# Shaping a Minibinder Interface Against a YolD-like Protein

The starting design was a 92-residue minibinder modelled against the strands of a YolD-like family protein from Lactobacillus. All structures and outcomes described here were computed, not measured.

Target sequence: MKNSLKKIYHYLFDYDNNKPDGTNQYSSEILTLLTMAMHNQKYVLVTFQDGQSEIGQVNQQLSAQKFILRSTNQKLLHIVDINYLLRVDLA

Starting binder sequence: MSIEEFRVSLRKFIKEAKARNYSDKEVKEFLRAVLEVFEENGDGVVAKLKTKPPSPKEKELGENNGVLAIPKNVDPKLYEEIRKALKEAISQ

This is the structural model for those sequences.
Amino acid sequence: MKNSLKKIYHYLFDYDNNKPDGTNQYSSEILTLLTMAMHNQKYVLVTFQDGQSEIGQVNQQLSAQKFILRSTNQKLLHIVDINYLLRVDLA
Amino acid sequence: MSIEEFRVSLRKFIKEAKARNYSDKEVKEFLRAVLEVFEENGDGVVAKLKTKPPSPKEKELGENNGVLAIPKNVDPKLYEEIRKALKEAISQ
């Protein structure tokens, strides 16, 4: 019920990250999207450097640039470094 | 799968994570997340290190890109042994 960062998520996504395109994202954009999705429990489409994609949620942040992603089937966990992600989109 | 095979796989996963520049704390927090998922529904978890594409050598040799897998339908004794192994790794 309490949603700690709903206002920040709305602010960032309404101003900075609502423009999907086919290009790579800068790491700062990826970090911002993952952080906001984590705090607002939003689903993301994560595209890895090998071109594979996964829909899931950010389970937690491990460090400044590393996160745990949990797939929609809830049985697959990825530990990732944002520098090896191609892009993140709101799903 | 035997508990001995799982323990070997777990040690390899931890070693690979550290080789890919994950700290001891980061690995332990990840293993805790794996344990929590395993306990939620008791069966079948896949955990992956996804830091870079596999090298051409890793791809040719069929090497995992840092995968730890817990199979489905483990019996209750193996289930508890896996829980114990994960908890020990988190505590070290």
């Amino acid at each position: 019920m309490k949603n700690s960062l709903k206002k920040i998520y709305h602010y960032l996504f309404d101003y900075d990250n609502n423009k999907p395109d086919g290009t790579n994202q800068y790491s700062s954009e990826i970090l911002t999207l993952l952080t906001m999705a984590m705090h607002n429990q939003k689903y993301v489409l994560v595209t890895f450097q090998d071109g594979q994609s996964e829909i899931g949620q950010v389970n937690q942040q491990l460090s400044a640039q590393k996160f745990i992603l949990r797939s929609t089937n809830q049985k697959l966990l990825h530990i990732v470094d944002i520098n090896y992600l191609l892009r993140v989109d709101l799903a | 799968m035997s508990i001995e095979e799982f323990r070997v796989s777990l040690r390899k996963f931890i070693k690979e994570a550290k080789a890919r520049n994950y700290s001891d704390k980061e690995v332990k927090e990840f293993l805790r997340a794996v344990l929590e998922v395993f306990e939620e529904n008791g069966d079948g978890v896949v955990a992956k290190l996804k830091t870079k594409p596999p090298s051409p050598k890793e791809k040719e040799l069929g090497e995992n890109n840092g995968v730890l897998a817990i199979p489905k339908n483990v019996d209750p004794k193996l289930y508890e042994e896996i829980r114990k192994a994960l908890k020990e790794a988190i505590s070290q």

The binder's first strand and the following loop, from Val46 to Lys50, formed backbone hydrogen bonds with target Lys75, Leu77 and Ile79. Its second helix laid Phe30, Val34 and Val37 across a largely hydrophobic surface. On either side, binder Glu26 and Glu40 formed salt bridges with target Lys66 and Arg70, respectively. Each design was made from the best binder so far, called the incumbent.

## 1. Val37Ile

Binder Val37, in the second helix, touched target Arg70 and Leu77. Predicted affinity after Val37Ile was reduced. Isoleucine kept both neighbours, but contacts with target Leu62 and Lys66 were lost elsewhere, suggesting that the extra bulk shifted the helix.

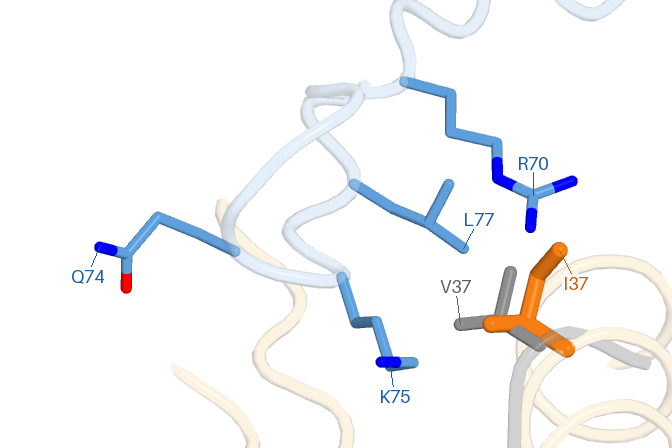
Val37Ile (old side chain gray, new orange) beside target Arg70, Gln74, Lys75 and Leu77 (blue). In every panel, a dashed line is a polar contact in that particular model; the text follows the consensus of the predictions, so the two can differ.

## 2. Glu26Gln + Val34Glu

In the same helix, binder Glu26 bonded to target Ser63 and Lys66, while Val34 rested against target Leu77. The pair left the modelled hold far looser. No reliable pose emerged. Losing a salt bridge and placing charge against leucine could each have contributed.

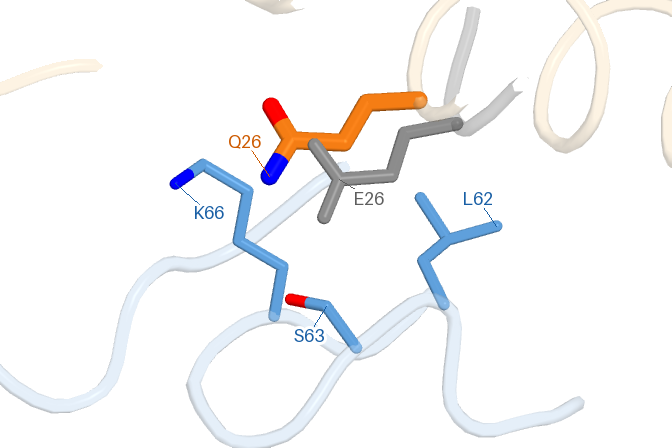
Glu26Gln with target Leu62, Ser63 and Lys66.

## 3. Lys50Leu

Binder loop residue Lys50 touched target Phe48, His78 and Val80 and formed a salt bridge with target Asp50. Lys50Leu made predicted binding little different. Leucine exchanged these contacts and the backbone bond for contact with target Tyr84, which may have compensated.

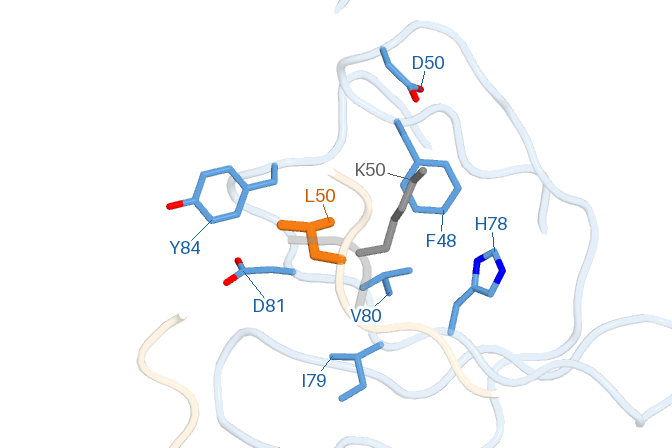
Lys50Leu with target Phe48, Asp50, His78, Val80 and Tyr84.

## 4. Phe30Arg + Leu49Asp

Binder Phe30 covered target Ile68, Leu77, His78 and Ile79, and binder strand residue Leu49 also met Ile79. With both replaced, the design ended up a far weaker predicted binder. Arginine reached target Leu62 and Ile79, while aspartate only grazed Ile79. Charge probably suited this nonpolar patch poorly, though neither substitution was tested alone.

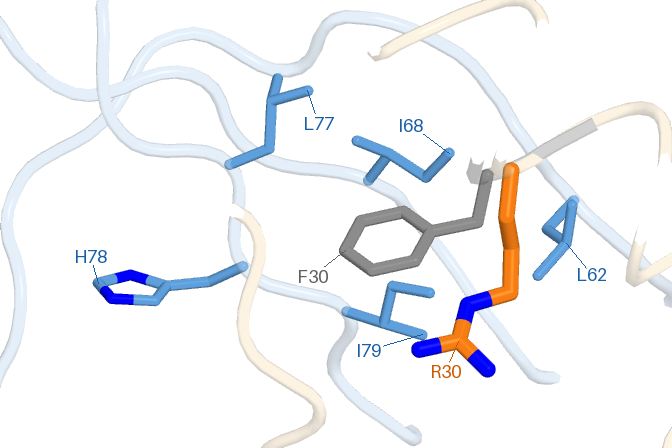
Phe30Arg with target Leu62, Ile68, Leu77, His78 and Ile79.

## 5. Val37Trp + Lys48Tyr

Binder Val37 lay against target Arg70 and Leu77, and strand residue Lys48 against target Leu76 and His78. Computed affinity fell after these substitutions. Tryptophan added contact with target Lys75, while tyrosine kept the backbone bonds but lost target His78. Crowding at position 37 would fit design 1, although tyrosine may have shared the cost.

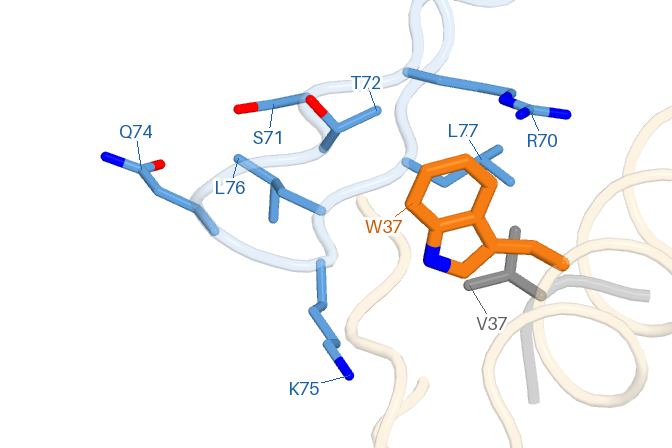
Val37Trp with target Arg70, Lys75 and Leu77.

## 6. Pro53Gln

Binder loop residue Pro53 touched target Gln49. Pro53Gln left the predicted hold about as it was. Glutamine merely brushed target Asp50, suggesting a peripheral position.

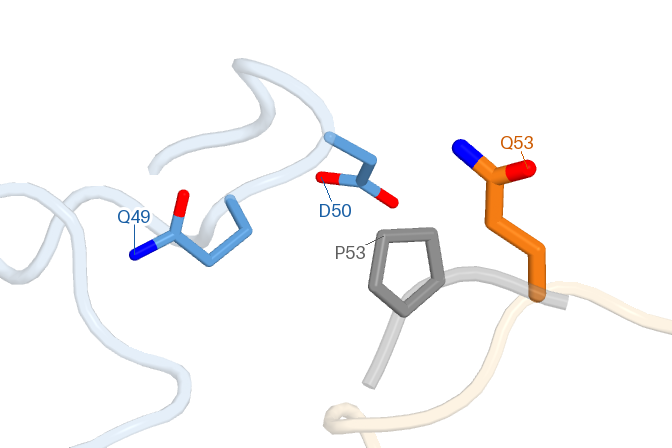
Pro53Gln with target Gln49 and Asp50.

## 7. Leu49Tyr

Leu49, in the binder's strand, leaned on target Ile79. Leu49Tyr made predicted binding stronger, and this design became the incumbent. The new ring scarcely met Ile79, but binder Tyr22 gained contact with target Val80 and a hydrogen bond to the backbone of target Asp81. The benefit may therefore have been indirect.

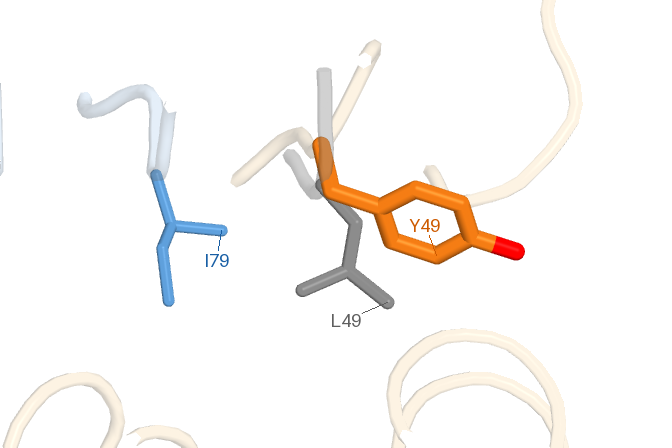
Leu49Tyr with target Ile79.

## 8. Lys50His

Binder Lys50 now touched target Phe48, paired with target Asp50 and hydrogen-bonded to target Gln52. With histidine swapped in, the design was a weaker predicted binder. Histidine bonded to target His78 and the Ile79 backbone, but lysine's polar contacts and the recent gains of binder Tyr22 disappeared. Those losses apparently dominated in this background.

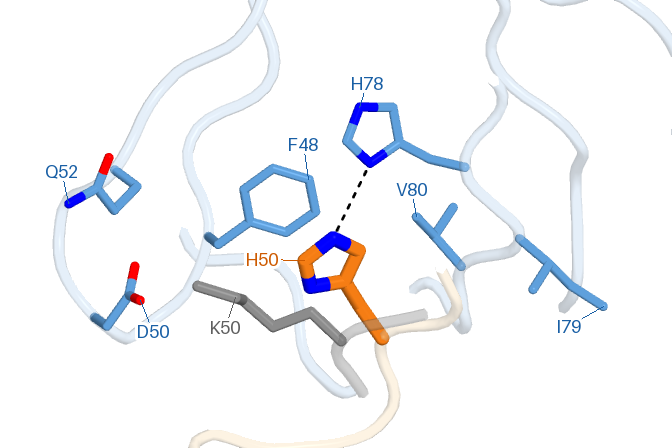
Lys50His with target Phe48, Asp50, Gln52, His78 and Ile79.

## 9. Asn21Gly

The backbone of binder loop residue Asn21 hydrogen-bonded to target Lys66. Expected affinity after Asn21Gly was reduced. Glycine made no lasting contact, and neighbouring Tyr22 lost target Val80 and Asp81, perhaps because the loop became more flexible.

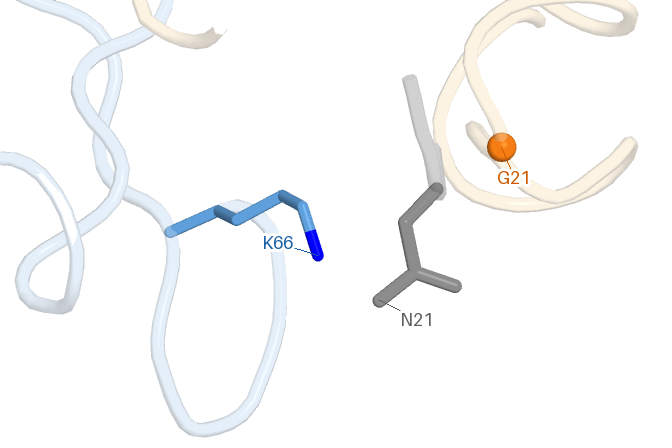
Asn21Gly with target Lys66.

## 10. Val46Ile + Lys48Arg

Binder Val46 and Lys48 paired with the target strand and touched its Leu76, with Lys48 also reaching its His78. These substitutions left the modelled hold looser. Both positions kept their contacts, so the local chemistry offered no explanation. Elsewhere, binder Tyr22 again lost target Val80 and Asp81.

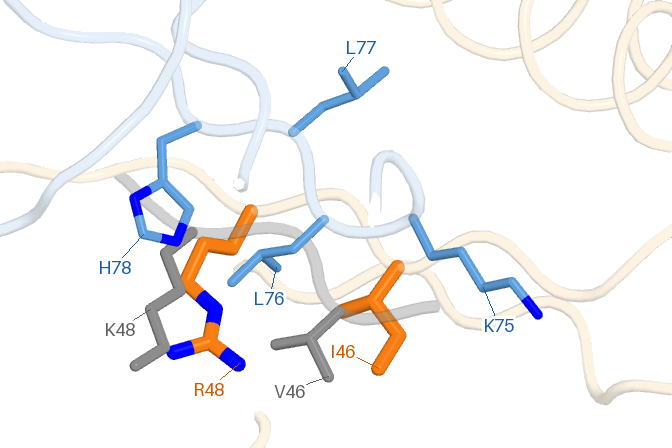
Val46Ile + Lys48Arg with target Lys75, Leu76, Leu77 and His78.

## 11. Phe30Ile

From the binder's helix, Phe30 spanned target Ile68, Leu77, His78 and Ile79. Phe30Ile made computed binding stronger and joined Leu49Tyr in the incumbent. Isoleucine nestled against target Leu62, Ile68 and Ile79, and binder Tyr49 settled onto Ile79. A smaller hydrophobic side chain probably fitted this aliphatic patch more comfortably.

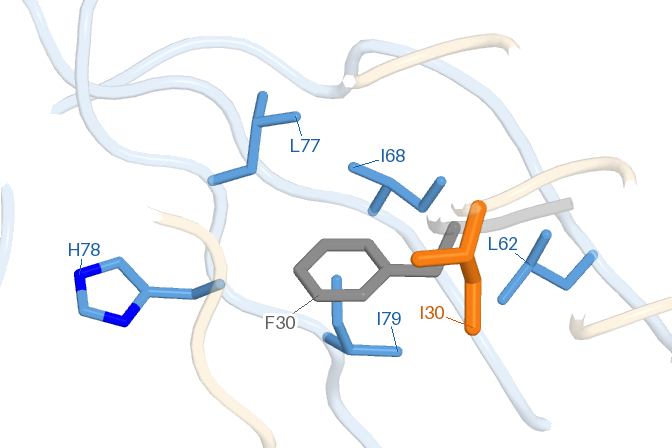
Phe30Ile with target Leu62, Ile68, Leu77, His78 and Ile79.

## 12. Val34Leu

Binder helix residue Val34 now only skimmed target Leu77. With leucine there, the design was predicted to bind much like the incumbent. Leucine met Leu77 more fully, but that packing apparently added little.

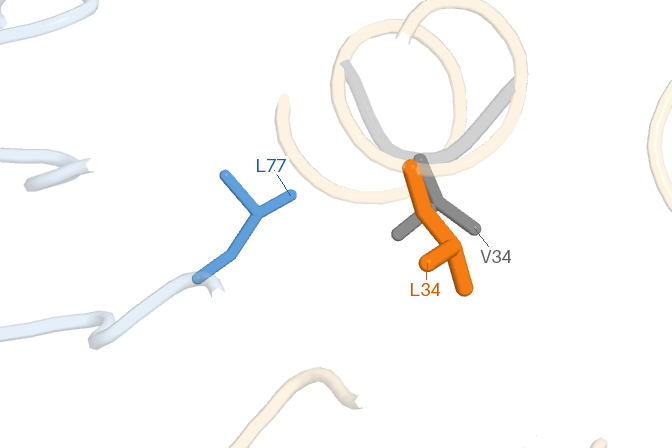
Val34Leu with target Leu77.

## 13. Asn41Glu + Lys50His

Binder helix residue Asn41 hydrogen-bonded to the backbone of target Gln74, while Lys50 lay against target Phe48, His78 and Val80. Predicted affinity improved, and both substitutions entered the incumbent. Glutamate formed a salt bridge with target Arg70 and touched target Lys75, which also gained a bond to the backbone of binder Asp43. Histidine preserved lysine's contacts and added a hydrogen bond to target His78.

Design 8 pointed toward glutamate as the source of the gain. However, Lys50 no longer had a salt bridge to lose, so histidine might also have helped here.

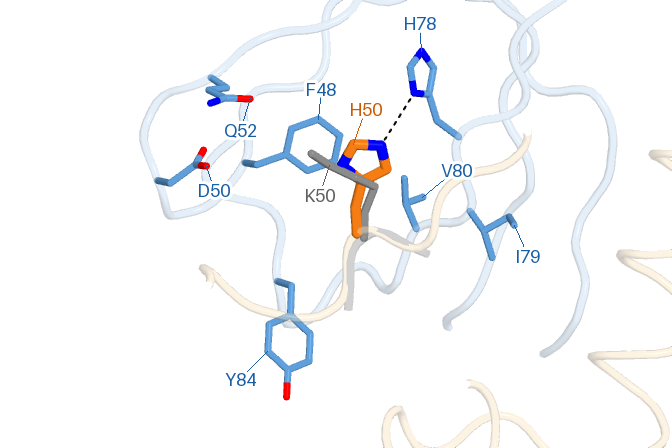
Lys50His with target Phe48, His78, Ile79 and Val80.

## 14. Val46Gln + Pro53Tyr

Binder Val46 touched target Leu76, whereas Pro53 no longer had a stable partner. The pair left the computed hold essentially unchanged. Glutamine lost Leu76 but kept the strand pairing, and tyrosine grazed target Gln49. The backbone seemed to matter more than the side chain at position 46.

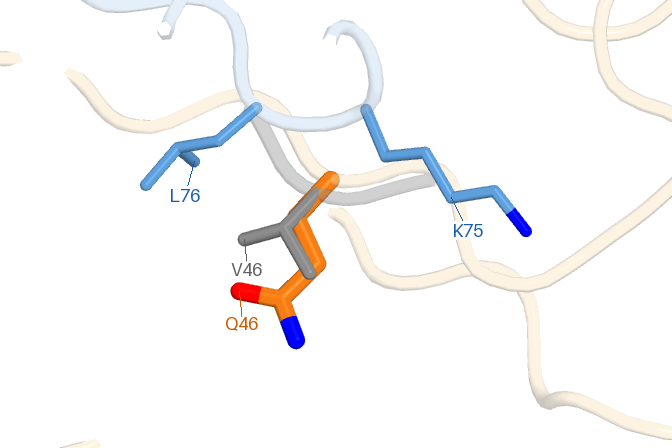
Val46Gln with target Lys75 and Leu76.

## 15. Val46Ile + Lys52Gln

Binder Val46 sat against target Leu76, and loop residue Lys52 against target Tyr84. These substitutions made no appreciable difference to predicted binding. Both kept their contacts. This tolerance hinted that Lys48Arg had been the liability in design 10, although the backgrounds differed.

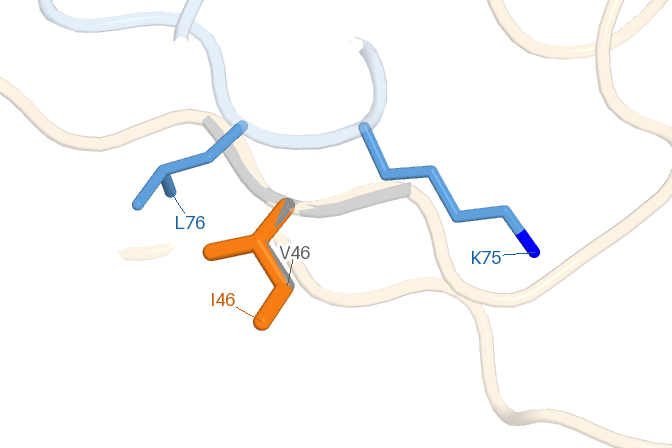
Val46Ile with target Lys75 and Leu76.

## 16. Glu41Arg + Thr51Lys

Binder Glu41 paired with target Arg70, while loop residue Thr51 brushed target Tyr84. With both exchanged, the design ended up a weaker predicted binder. Arginine touched target Gln74 and brought positive charge near Arg70, whereas lysine remained marginal. Repulsion in place of a salt bridge was the likely cause, though binder His50 also lost its hydrogen bond to target His78.

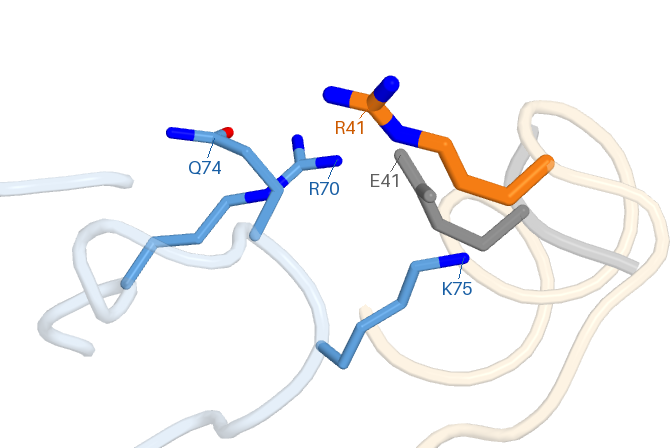
Glu41Arg with target Arg70, Gln74 and Lys75.

## 17. Glu41Tyr + Ala47Met

Binder Glu41 engaged target Arg70 and Lys75, and strand residue Ala47 lightly touched target Leu77 and Ile79. Modelled affinity after these substitutions was reduced. Tyrosine lay against target Gln74 and Lys75, while methionine reached target Ile68, Leu77 and Ile79. The added packing may not have repaid the lost salt bridge, or methionine may have crowded the interface.

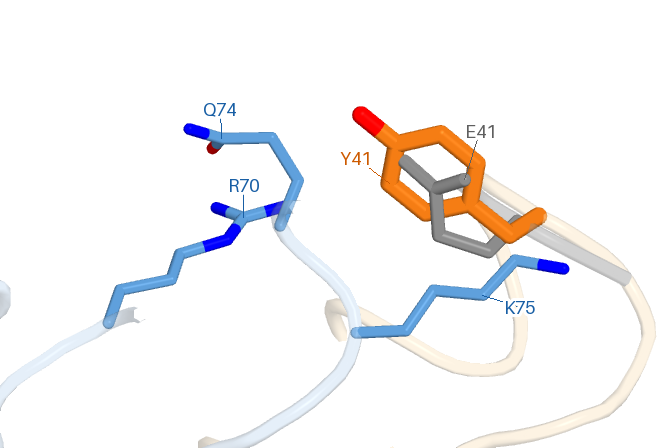
Glu41Tyr with target Arg70, Gln74 and Lys75, the old binder superimposed on the new pose.

## 18. Tyr49Phe + Thr51Trp

Binder Tyr49 rested on target Ile79, and Thr51 hardly reached target Tyr84. The pair left the expected hold about as it was. Phenylalanine retained Ile79 and tryptophan stayed peripheral, suggesting that the tyrosine hydroxyl was dispensable.

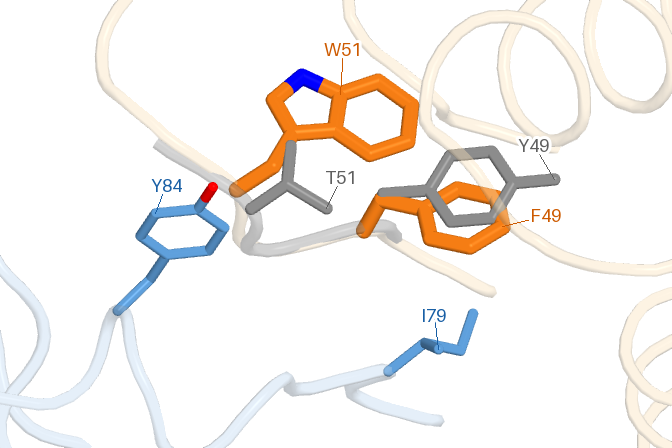
Tyr49Phe + Thr51Trp with target Ile79 and Tyr84.

## The final design

Design 13 was the best overall, carrying Phe30Ile + Asn41Glu + Leu49Tyr + Lys50His. Its predicted binding was far stronger than that of the starting design, and its interface was modelled with confidence.

Final binder sequence: MSIEEFRVSLRKFIKEAKARNYSDKEVKEILRAVLEVFEEEGDGVVAKYHTKPPSPKEKELGENNGVLAIPKNVDPKLYEEIRKALKEAISQ

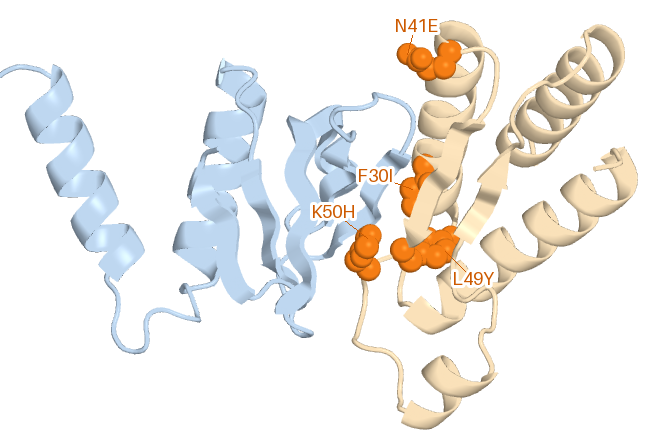
The final complex, with the target pale blue, the binder pale orange and side chains differing from the start as orange spheres.

## What this target wants from a binder

The predictions favored backbone pairing from binder positions 46, 48 and 50 to target Lys75, Leu77 and Ile79, with hydrophobic packing alongside. Isoleucine at binder position 30 suited target Leu62, Ile68 and Ile79, supported by a small valine at binder position 37 and an aromatic ring at 49. Binder Tyr22 also covered target Ile79 and Lys66.

Around this core, the favored design matched acids to bases: binder Glu26 to target Lys66, and binder Glu40 and Glu41 to target Arg70. Histidine at binder position 50 depended on context, while positions 46 and 51 to 53 tolerated side-chain changes.

The predictions argued against extra bulk at binder position 37 and glycine at 21. Less certainly, because the evidence came from paired substitutions, they disfavored charge at 30, 34 or 49, loss of the acid at 26 or 41, and replacement of binder Lys48.